# Fitting a nanobody around an exposed tryptophan on ubiquitin-like protein 5

An exposed aromatic patch surrounded by charges sets a binder two tasks at once. It has to cover the rings with something greasy, and it has to supply partners for the polar groups that lose their water in the process. This site on ubiquitin-like protein 5 posed that problem, with a tryptophan and a tyrosine lying among lysine, glutamate and open stretches of backbone.

Target sequence: MRTSNAEAAFTLWPLFQNLNTRGACCCDLPQVTMLEITCNDRLGKKVRVKCNPSDTIGDLKKLIAAQTGTKWDKIVLKKWYTIFKDHVTLEDYEIHDGQNLELYYQ

Starting nanobody: EVQLVESGGGLVQTGDSLRLSCAASGSYSSRYIMAWFRQAPGKQRELVARVTGRGRTNYADFAKVRFTISRDTAKQTVYLQMSSLRPEDTAVYYCAVSGNYKDYWGQGTQVTVSS

Structure prediction before any mutation:
């Protein structure tokens, strides 16, 4: 479990210099493969959002809200008569890369 | 591009069974969600059933008892088994797939149920 690095790391400054190899390694690693989801509203507006399969529908709504300037808790996401619940992950709903979703506002 | 071809429609009598087939080709993926919809004259198109890549199914209330959706991944085909057909099931039945960035639809197959 990672504690606050500032507390533990501060007392042993020379050891932090040796941890640079971990930091460089992390920077060079590819990002976790993300999904790109397209959300279409009833007015024809399209919102494209990159997200992780492990994100919840609630997380996705927050990303949409940030991009559109709307309130996340007013967003309803559907696909083919299935209303997606906030606490369920994208991968549990089998939402695939490139999936188009239906976007509604309460 | 995904191409969908429905078959198996026709004229049947009340109480009959009928199996619809939909063959997918082109840039199809087994992870895509597939569905059957239907549209009766003068009515809005409505979901009958859908099936996910892992085989999870959902049905409209009218279809839960009498209809079964299934897919054969090796054949890239989705089926709709319809039993105890009624005149109100008369409609054009459309196969659909939710692929990358858009939905794909078949041409439809007519099912007509006589009394």

Every structure and change in binding described here came from a computer model judging predicted interfaces, and none was measured. Residues are numbered sequentially along each chain, not by an antibody scheme.

In the starting model, the binder's Ile33, Ala35, Phe37 and Ala96 gathered around target Trp80, while its Leu47 lay against target Tyr81. The CDR2 loop reached target Thr82, Asp92 and Glu94, and CDR3 met target Lys79 and the segment from His96 to Asn100. Each mutant was made from, and compared with, the best design at that point, called the parent.

## The polar rim at target Lys79 and Glu94

Y32F+S98N was predicted to destabilize the complex. In CDR1, phenylalanine rested against target His96 as the tyrosine had. In CDR3, Ser98 had hydrogen-bonded to target Lys79, Gln99 and Asn100, and of these bonds asparagine kept only the one to Gln99. Binder Arg50 also lost its bond to the target backbone. The amide may have fitted less well than the small hydroxyl, though neither substitution was tested alone.

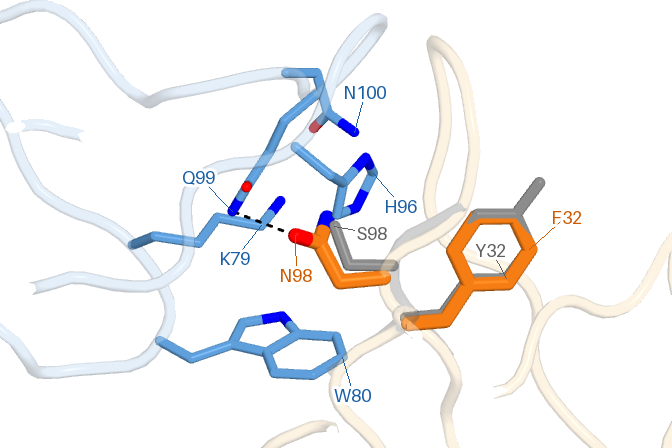
S98N and Y32F near target Lys79, Trp80, His96, Gln99 and Asn100, with old side chains gray, new ones orange and target residues blue. Only one of the repeated predictions is pictured each time, with dashes for its possible hydrogen bonds; only those that persist from model to model count as bonds in the text.

With R56N+K102G, predicted binding was much weaker. Arg56 in CDR2 had formed a salt bridge with target Glu94 and a hydrogen bond to the backbone of target Asp92. The shorter, neutral asparagine managed only a hydrogen bond to Glu94. Binder position 102 hardly met the target in either form, but glycine may have loosened CDR3, where Ser98 lost its bonds to target Lys79 and Asn100.

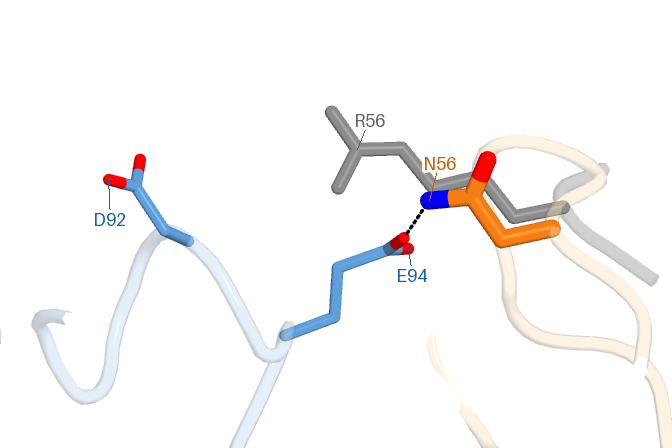
R56N beside target Asp92 and Glu94.

R56I+S98N was expected to reduce affinity. Isoleucine has no polar group to offer a carboxylate, and it merely grazed target Glu94, leaving the arginine's interactions unreplaced. Binder Asn98 again bonded to target Gln99 but not to Lys79 or Asn100. Either loss could have contributed.

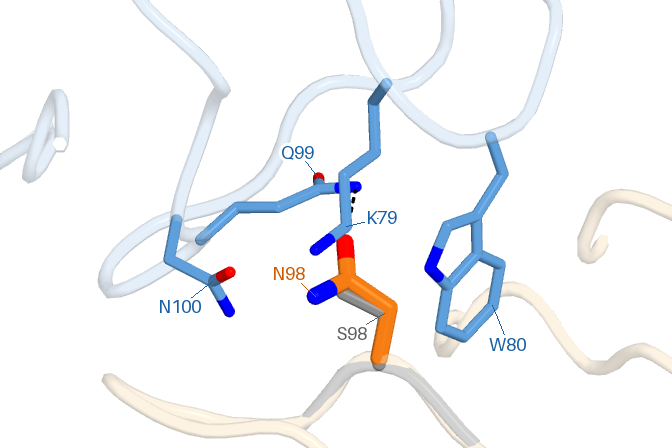
S98N among target Lys79, Trp80, Gln99 and Asn100.

The CDR3 mutant G99D+D103S was predicted to bind far more weakly. The model could not place it reliably, so its contacts were unknown. In the parent, binder Asp103 had paired with target Lys79, touched Trp80 and hydrogen-bonded to target Asn100. Removing that charge was one plausible cause, and adding a side chain at Gly99, close to the target surface, was another.

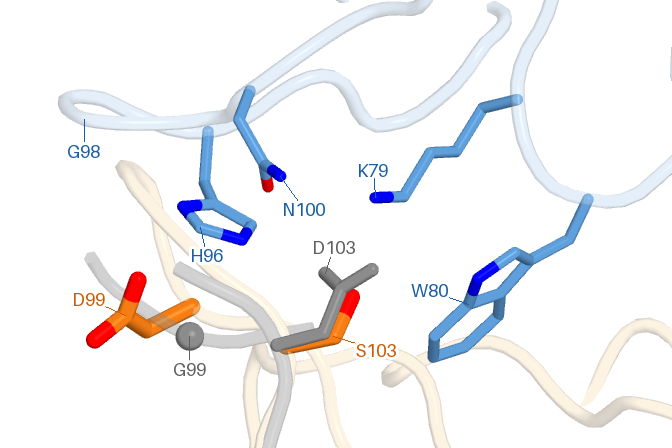
D103S and G99D laid onto the parent's pose, near target Lys79, Trp80, His96, Gly98 and Asn100.

R31G+R50K+D103G was predicted to destabilize the complex severely, again with no trustworthy pose. Arg31 in CDR1 had only brushed target His96, whereas Arg50 in CDR2 had bonded to target Thr82 and the Lys79 backbone. Like the previous mutant, this one lacked binder Asp103, which suggested that its salt bridge mattered without proving it.

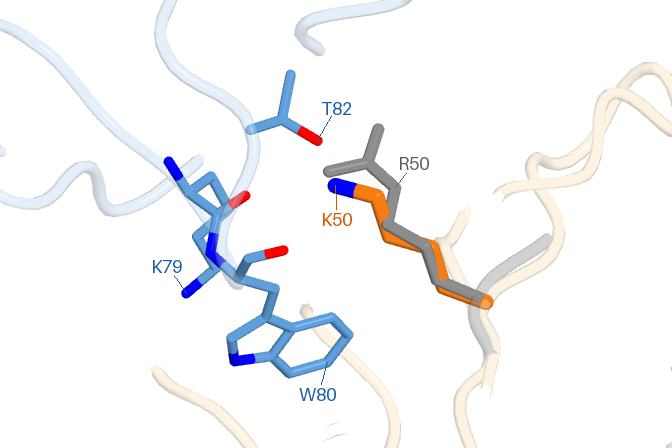
R50K superimposed on the parent's pose, with target Lys79, Trp80 and Thr82.

The modelled interface deteriorated with R50S+R56K. Serine made neither of Arg50's hydrogen bonds, although binder Asn58 picked up one to target Thr82. Lys56 kept the positive charge yet scarcely reached target Glu94. Charge alone apparently did not reproduce the contacts of arginine, whose broad guanidinium group can serve several acceptors at once.

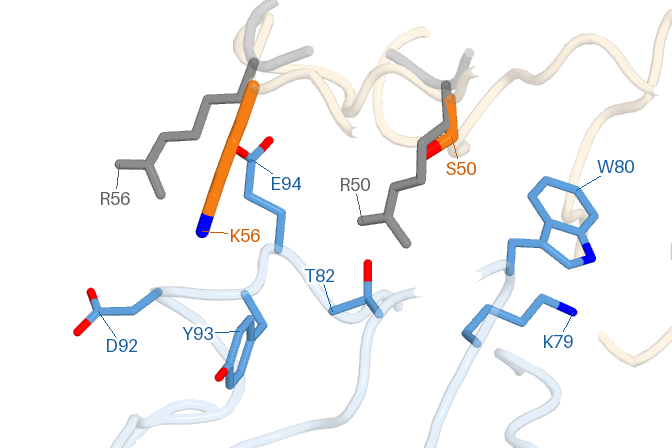
R50S and R56K with target Lys79, Trp80, Thr82, Asp92 and Glu94.

## The pocket around target Trp80

S98D alone left predicted binding about the same, and it was not kept. Aspartate formed a salt bridge with target Lys79 and hydrogen-bonded to target Gln99 and Asn100. Meanwhile, binder Asp103 lost its contacts with target Trp80 and Asn100, and binder Arg50 let go of the Lys79 backbone. The gains and losses seem to have cancelled, a reason to inspect the neighbors of any new salt bridge.

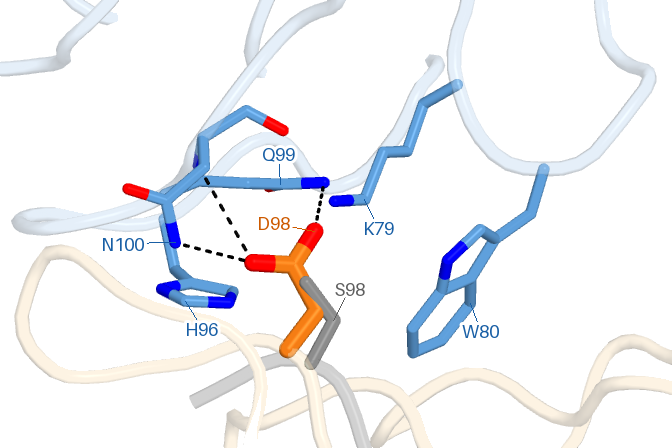
S98D with target Lys79, Trp80, His96, Gln99 and Asn100.

Predicted binding was weaker for I33M+S98Q. Methionine in CDR1 covered target Trp80 as isoleucine had. Glutamine kept a bond to target Gln99 but gave up the serine's others, including the backbone bond to target His96, and binder Arg50, Tyr101 and Asp103 each lost a contact. The longer side chain at 98 may have disturbed the loop, though the methionine's share was unknown.

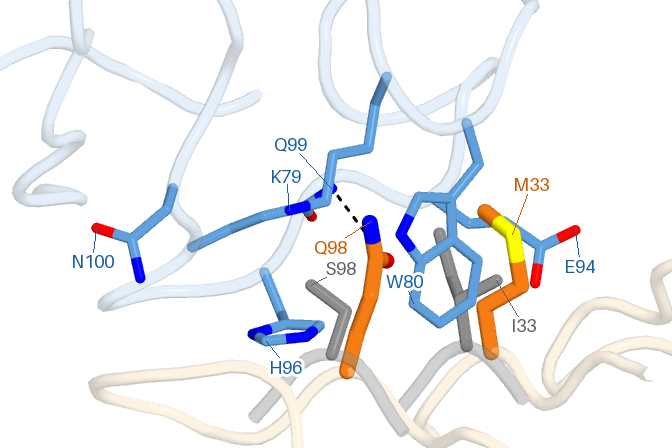
S98Q and I33M near target Lys79, Trp80, His96 and Gln99.

R50Q+T52D+D103N was expected to lower affinity. Binder Gln50 still bonded to target Thr82 and found the Tyr81 backbone. In CDR2, Thr52 had hydrogen-bonded to target Glu94, but aspartate made no lasting contact, plausibly because the two acids repelled each other. Binder Asn103 reduced the salt bridge with target Lys79 to a hydrogen bond. New contacts elsewhere evidently did not compensate.

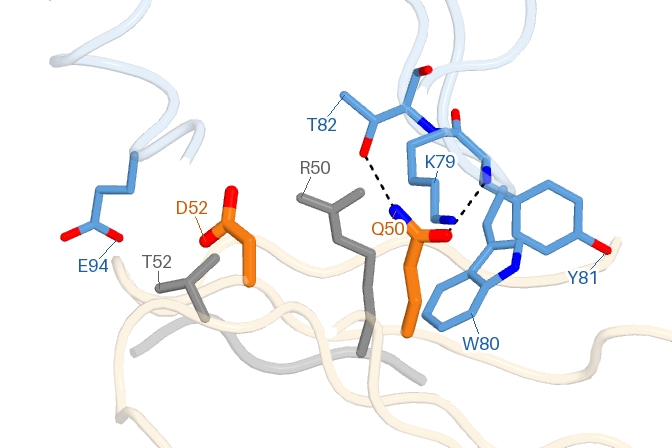
R50Q and T52D with target Lys79, Trp80, Tyr81, Thr82 and Glu94.

I33L was predicted to stabilize the complex, and this mutant became the parent. Leucine kept the contact with target Trp80 and extended it to Lys79. A backbone hydrogen bond also appeared between binder Asn100 and target Gly98, while binder Ser98 lost its bond to target Asn100. The two side chains are isomers, so the benefit probably came from shape: branching one carbon farther out seemed to suit this pocket.

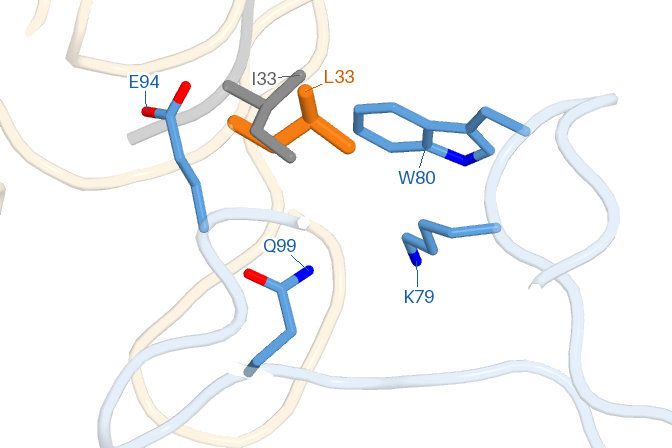
I33L beside target Lys79, Trp80, Glu94 and Gln99.

## The target backbone near Thr82 and the flank at His96

R50K+V97A was predicted to bind more tightly, and both substitutions were carried forward with Leu33. Lysine preserved the arginine's bonds to target Thr82 and the Lys79 backbone and added one to the Trp80 backbone. Its compact ammonium group may have fitted neatly among those oxygens. Position 97 in CDR3 only skimmed target Trp80 before and after, but an indirect contribution remained possible. The result also suggested that R50K had not been the main problem in the earlier triple mutant.

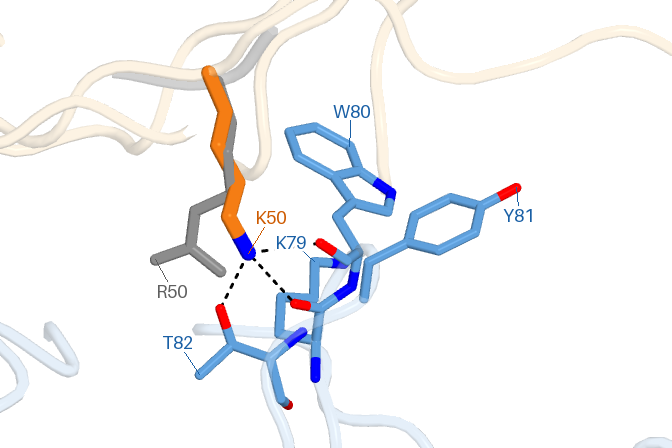
R50K with target Lys79, Trp80, Tyr81 and Thr82.

R31T+R54Y made no appreciable difference to expected affinity, so the parent stayed. Both new side chains leaned on target His96, and binder Tyr101 gained contacts with target Ile37 and Thr38. In exchange, binder Tyr32 and Ser98 lost contacts with His96, and position 54 in CDR2 lost its backbone bond to target Glu94. The interface seemed to have traded one set of interactions for another.

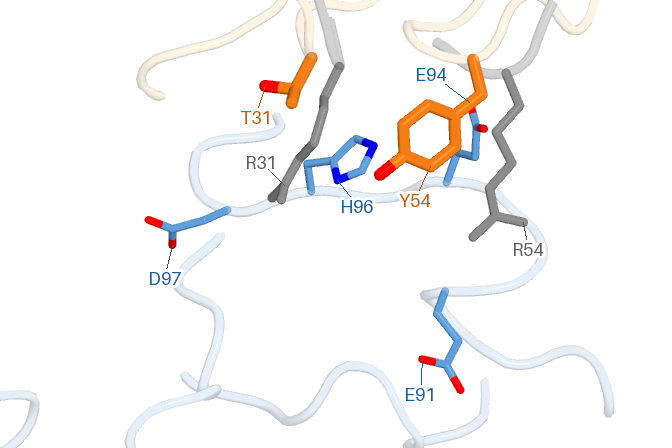
R54Y and R31T near target Glu91, Glu94, His96 and Asp97.

With K50V, the modelled interface deteriorated sharply. Valine touched target Trp80, as binder Leu47 now did, but all of the lysine's hydrogen bonds were gone, along with the bond from binder Ser98 to target Lys79. As a lone substitution, this was strong evidence that position 50 needed a long hydrogen-bond donor despite its aromatic neighbor. Extra hydrophobic contact was apparently poor payment for leaving backbone oxygens without a partner.

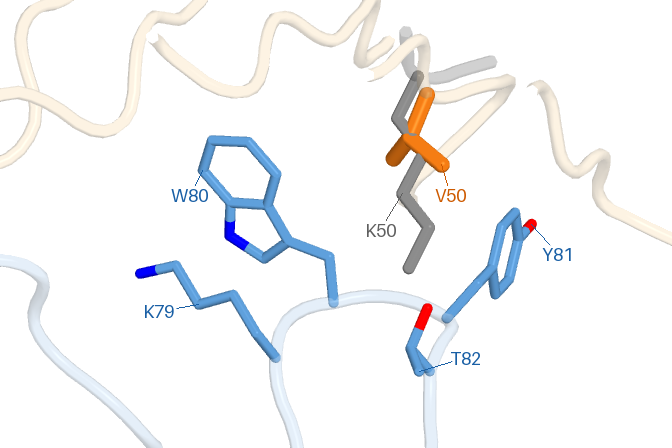
K50V beside target Lys79, Trp80, Tyr81 and Thr82.

## CDR3 and the loop around target Gly98

S29D+T52N+S98D was expected to enhance affinity, and it became the new parent. Asp29 in CDR1 had no stable target contact, like the serine before it, and Asn52 kept a hydrogen bond to target Glu94. Asp98 formed a salt bridge with target Lys79 and bonded to the backbone of target Asn100. Binder Tyr101 also engaged target Thr38, while binder Gly53 and Arg54 lost their backbone bonds to Glu94. Since S98D alone had been neutral earlier, the gain may have depended on its companions or on the changed parent.

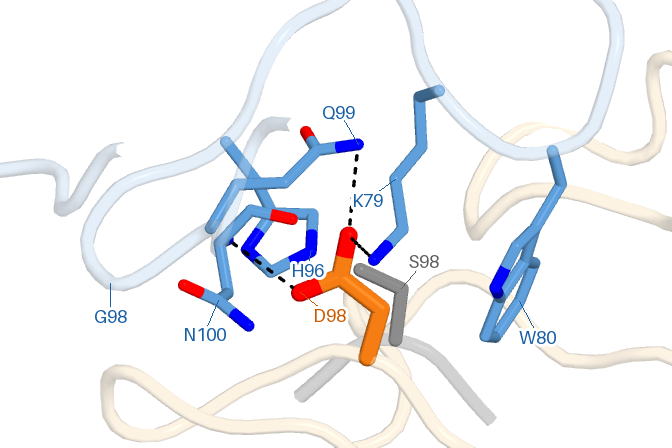
S98D among target Lys79, Trp80, His96, Gly98, Gln99 and Asn100.

Predicted binding was far weaker for R31L+G99E+Y101R, and no dependable pose emerged. In the parent, binder Tyr101 had lain across target Glu36, Ile37, Thr38, Arg48 and Gly98, a surface that a flexible arginine might cover poorly. This was also another mutant with an acid in place of binder Gly99. Without a reliable structure, both explanations remained guesses.

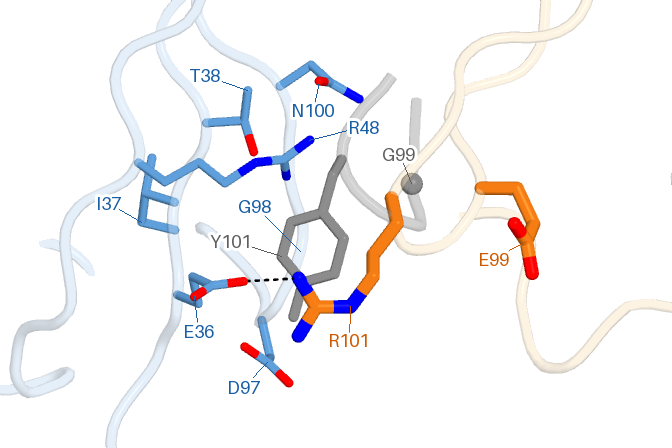
Y101R and G99E laid onto the parent's pose, near target Glu36, Ile37, Thr38, Arg48 and Gly98.

N52T+A97V+D98E was predicted to destabilize the complex greatly. Two of the substitutions restored starting residues, with little change in their own contacts. Glu98 kept the salt bridge with target Lys79 but lost the aspartate's contacts with target Trp80, His96 and Asn100. The backbone bond between binder Asn100 and target Gly98 went too. One extra methylene may have pushed CDR3 out of place, although the reversions could have added to the cost.

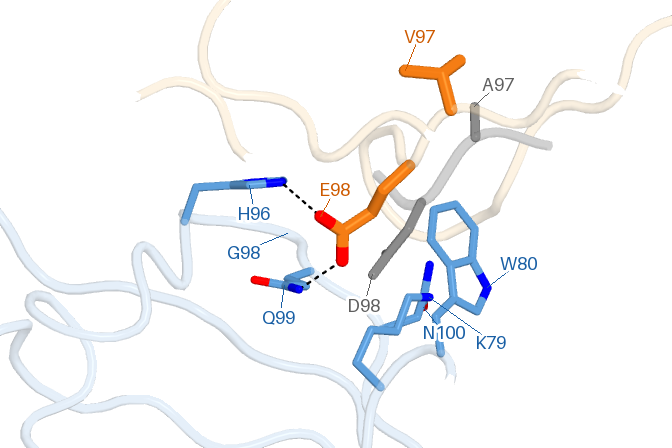
D98E and A97V with target Lys79, Trp80, His96, Gly98, Gln99 and Asn100.

## The interface as a whole

The best design carried S29D+I33L+R50K+T52N+V97A+S98D. It was predicted to bind much more tightly than the starting nanobody, and its interface was modelled with confidence.

Final sequence: EVQLVESGGGLVQTGDSLRLSCAASGSYDSRYLMAWFRQAPGKQRELVAKVNGRGRTNYADFAKVRFTISRDTAKQTVYLQMSSLRPEDTAVYYCAADGNYKDYWGQGTQVTVSS

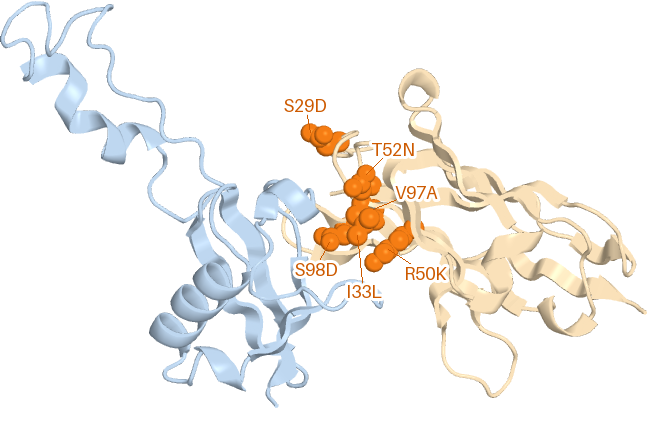
The final complex, with the target pale blue, the binder pale orange and side chains that differ from the start as orange spheres.

The predictions favored a hydrophobic pocket for target Trp80, built from binder Leu33, Ala35, Phe37 and Ala96, with Leu47 covering target Tyr81. Leucine at 33 was the only gain traced to a single substitution. Beside the pocket, they favored a long, positively charged donor at binder position 50, with lysine bonding to the target backbone and Thr82. Target Glu94 was best served by arginine at binder position 56 and a neutral hydrogen-bonding residue at 52.

In CDR3, the favored arrangement was a short polar residue at 98, aspartate in the best design, joining Asp103 around target Lys79. Binder Gly99 stayed small, and Tyr101 lay across the target's strands.

The clearest thing to avoid was valine at binder position 50. Mutants with several substitutions also argued, less directly, against amides or glutamate at 98, acids at 52 or 99, and replacing binder Arg56, Tyr101 or Asp103. Around this tryptophan, the predictions favored side chains whose length and shape suited the site as well as their charge.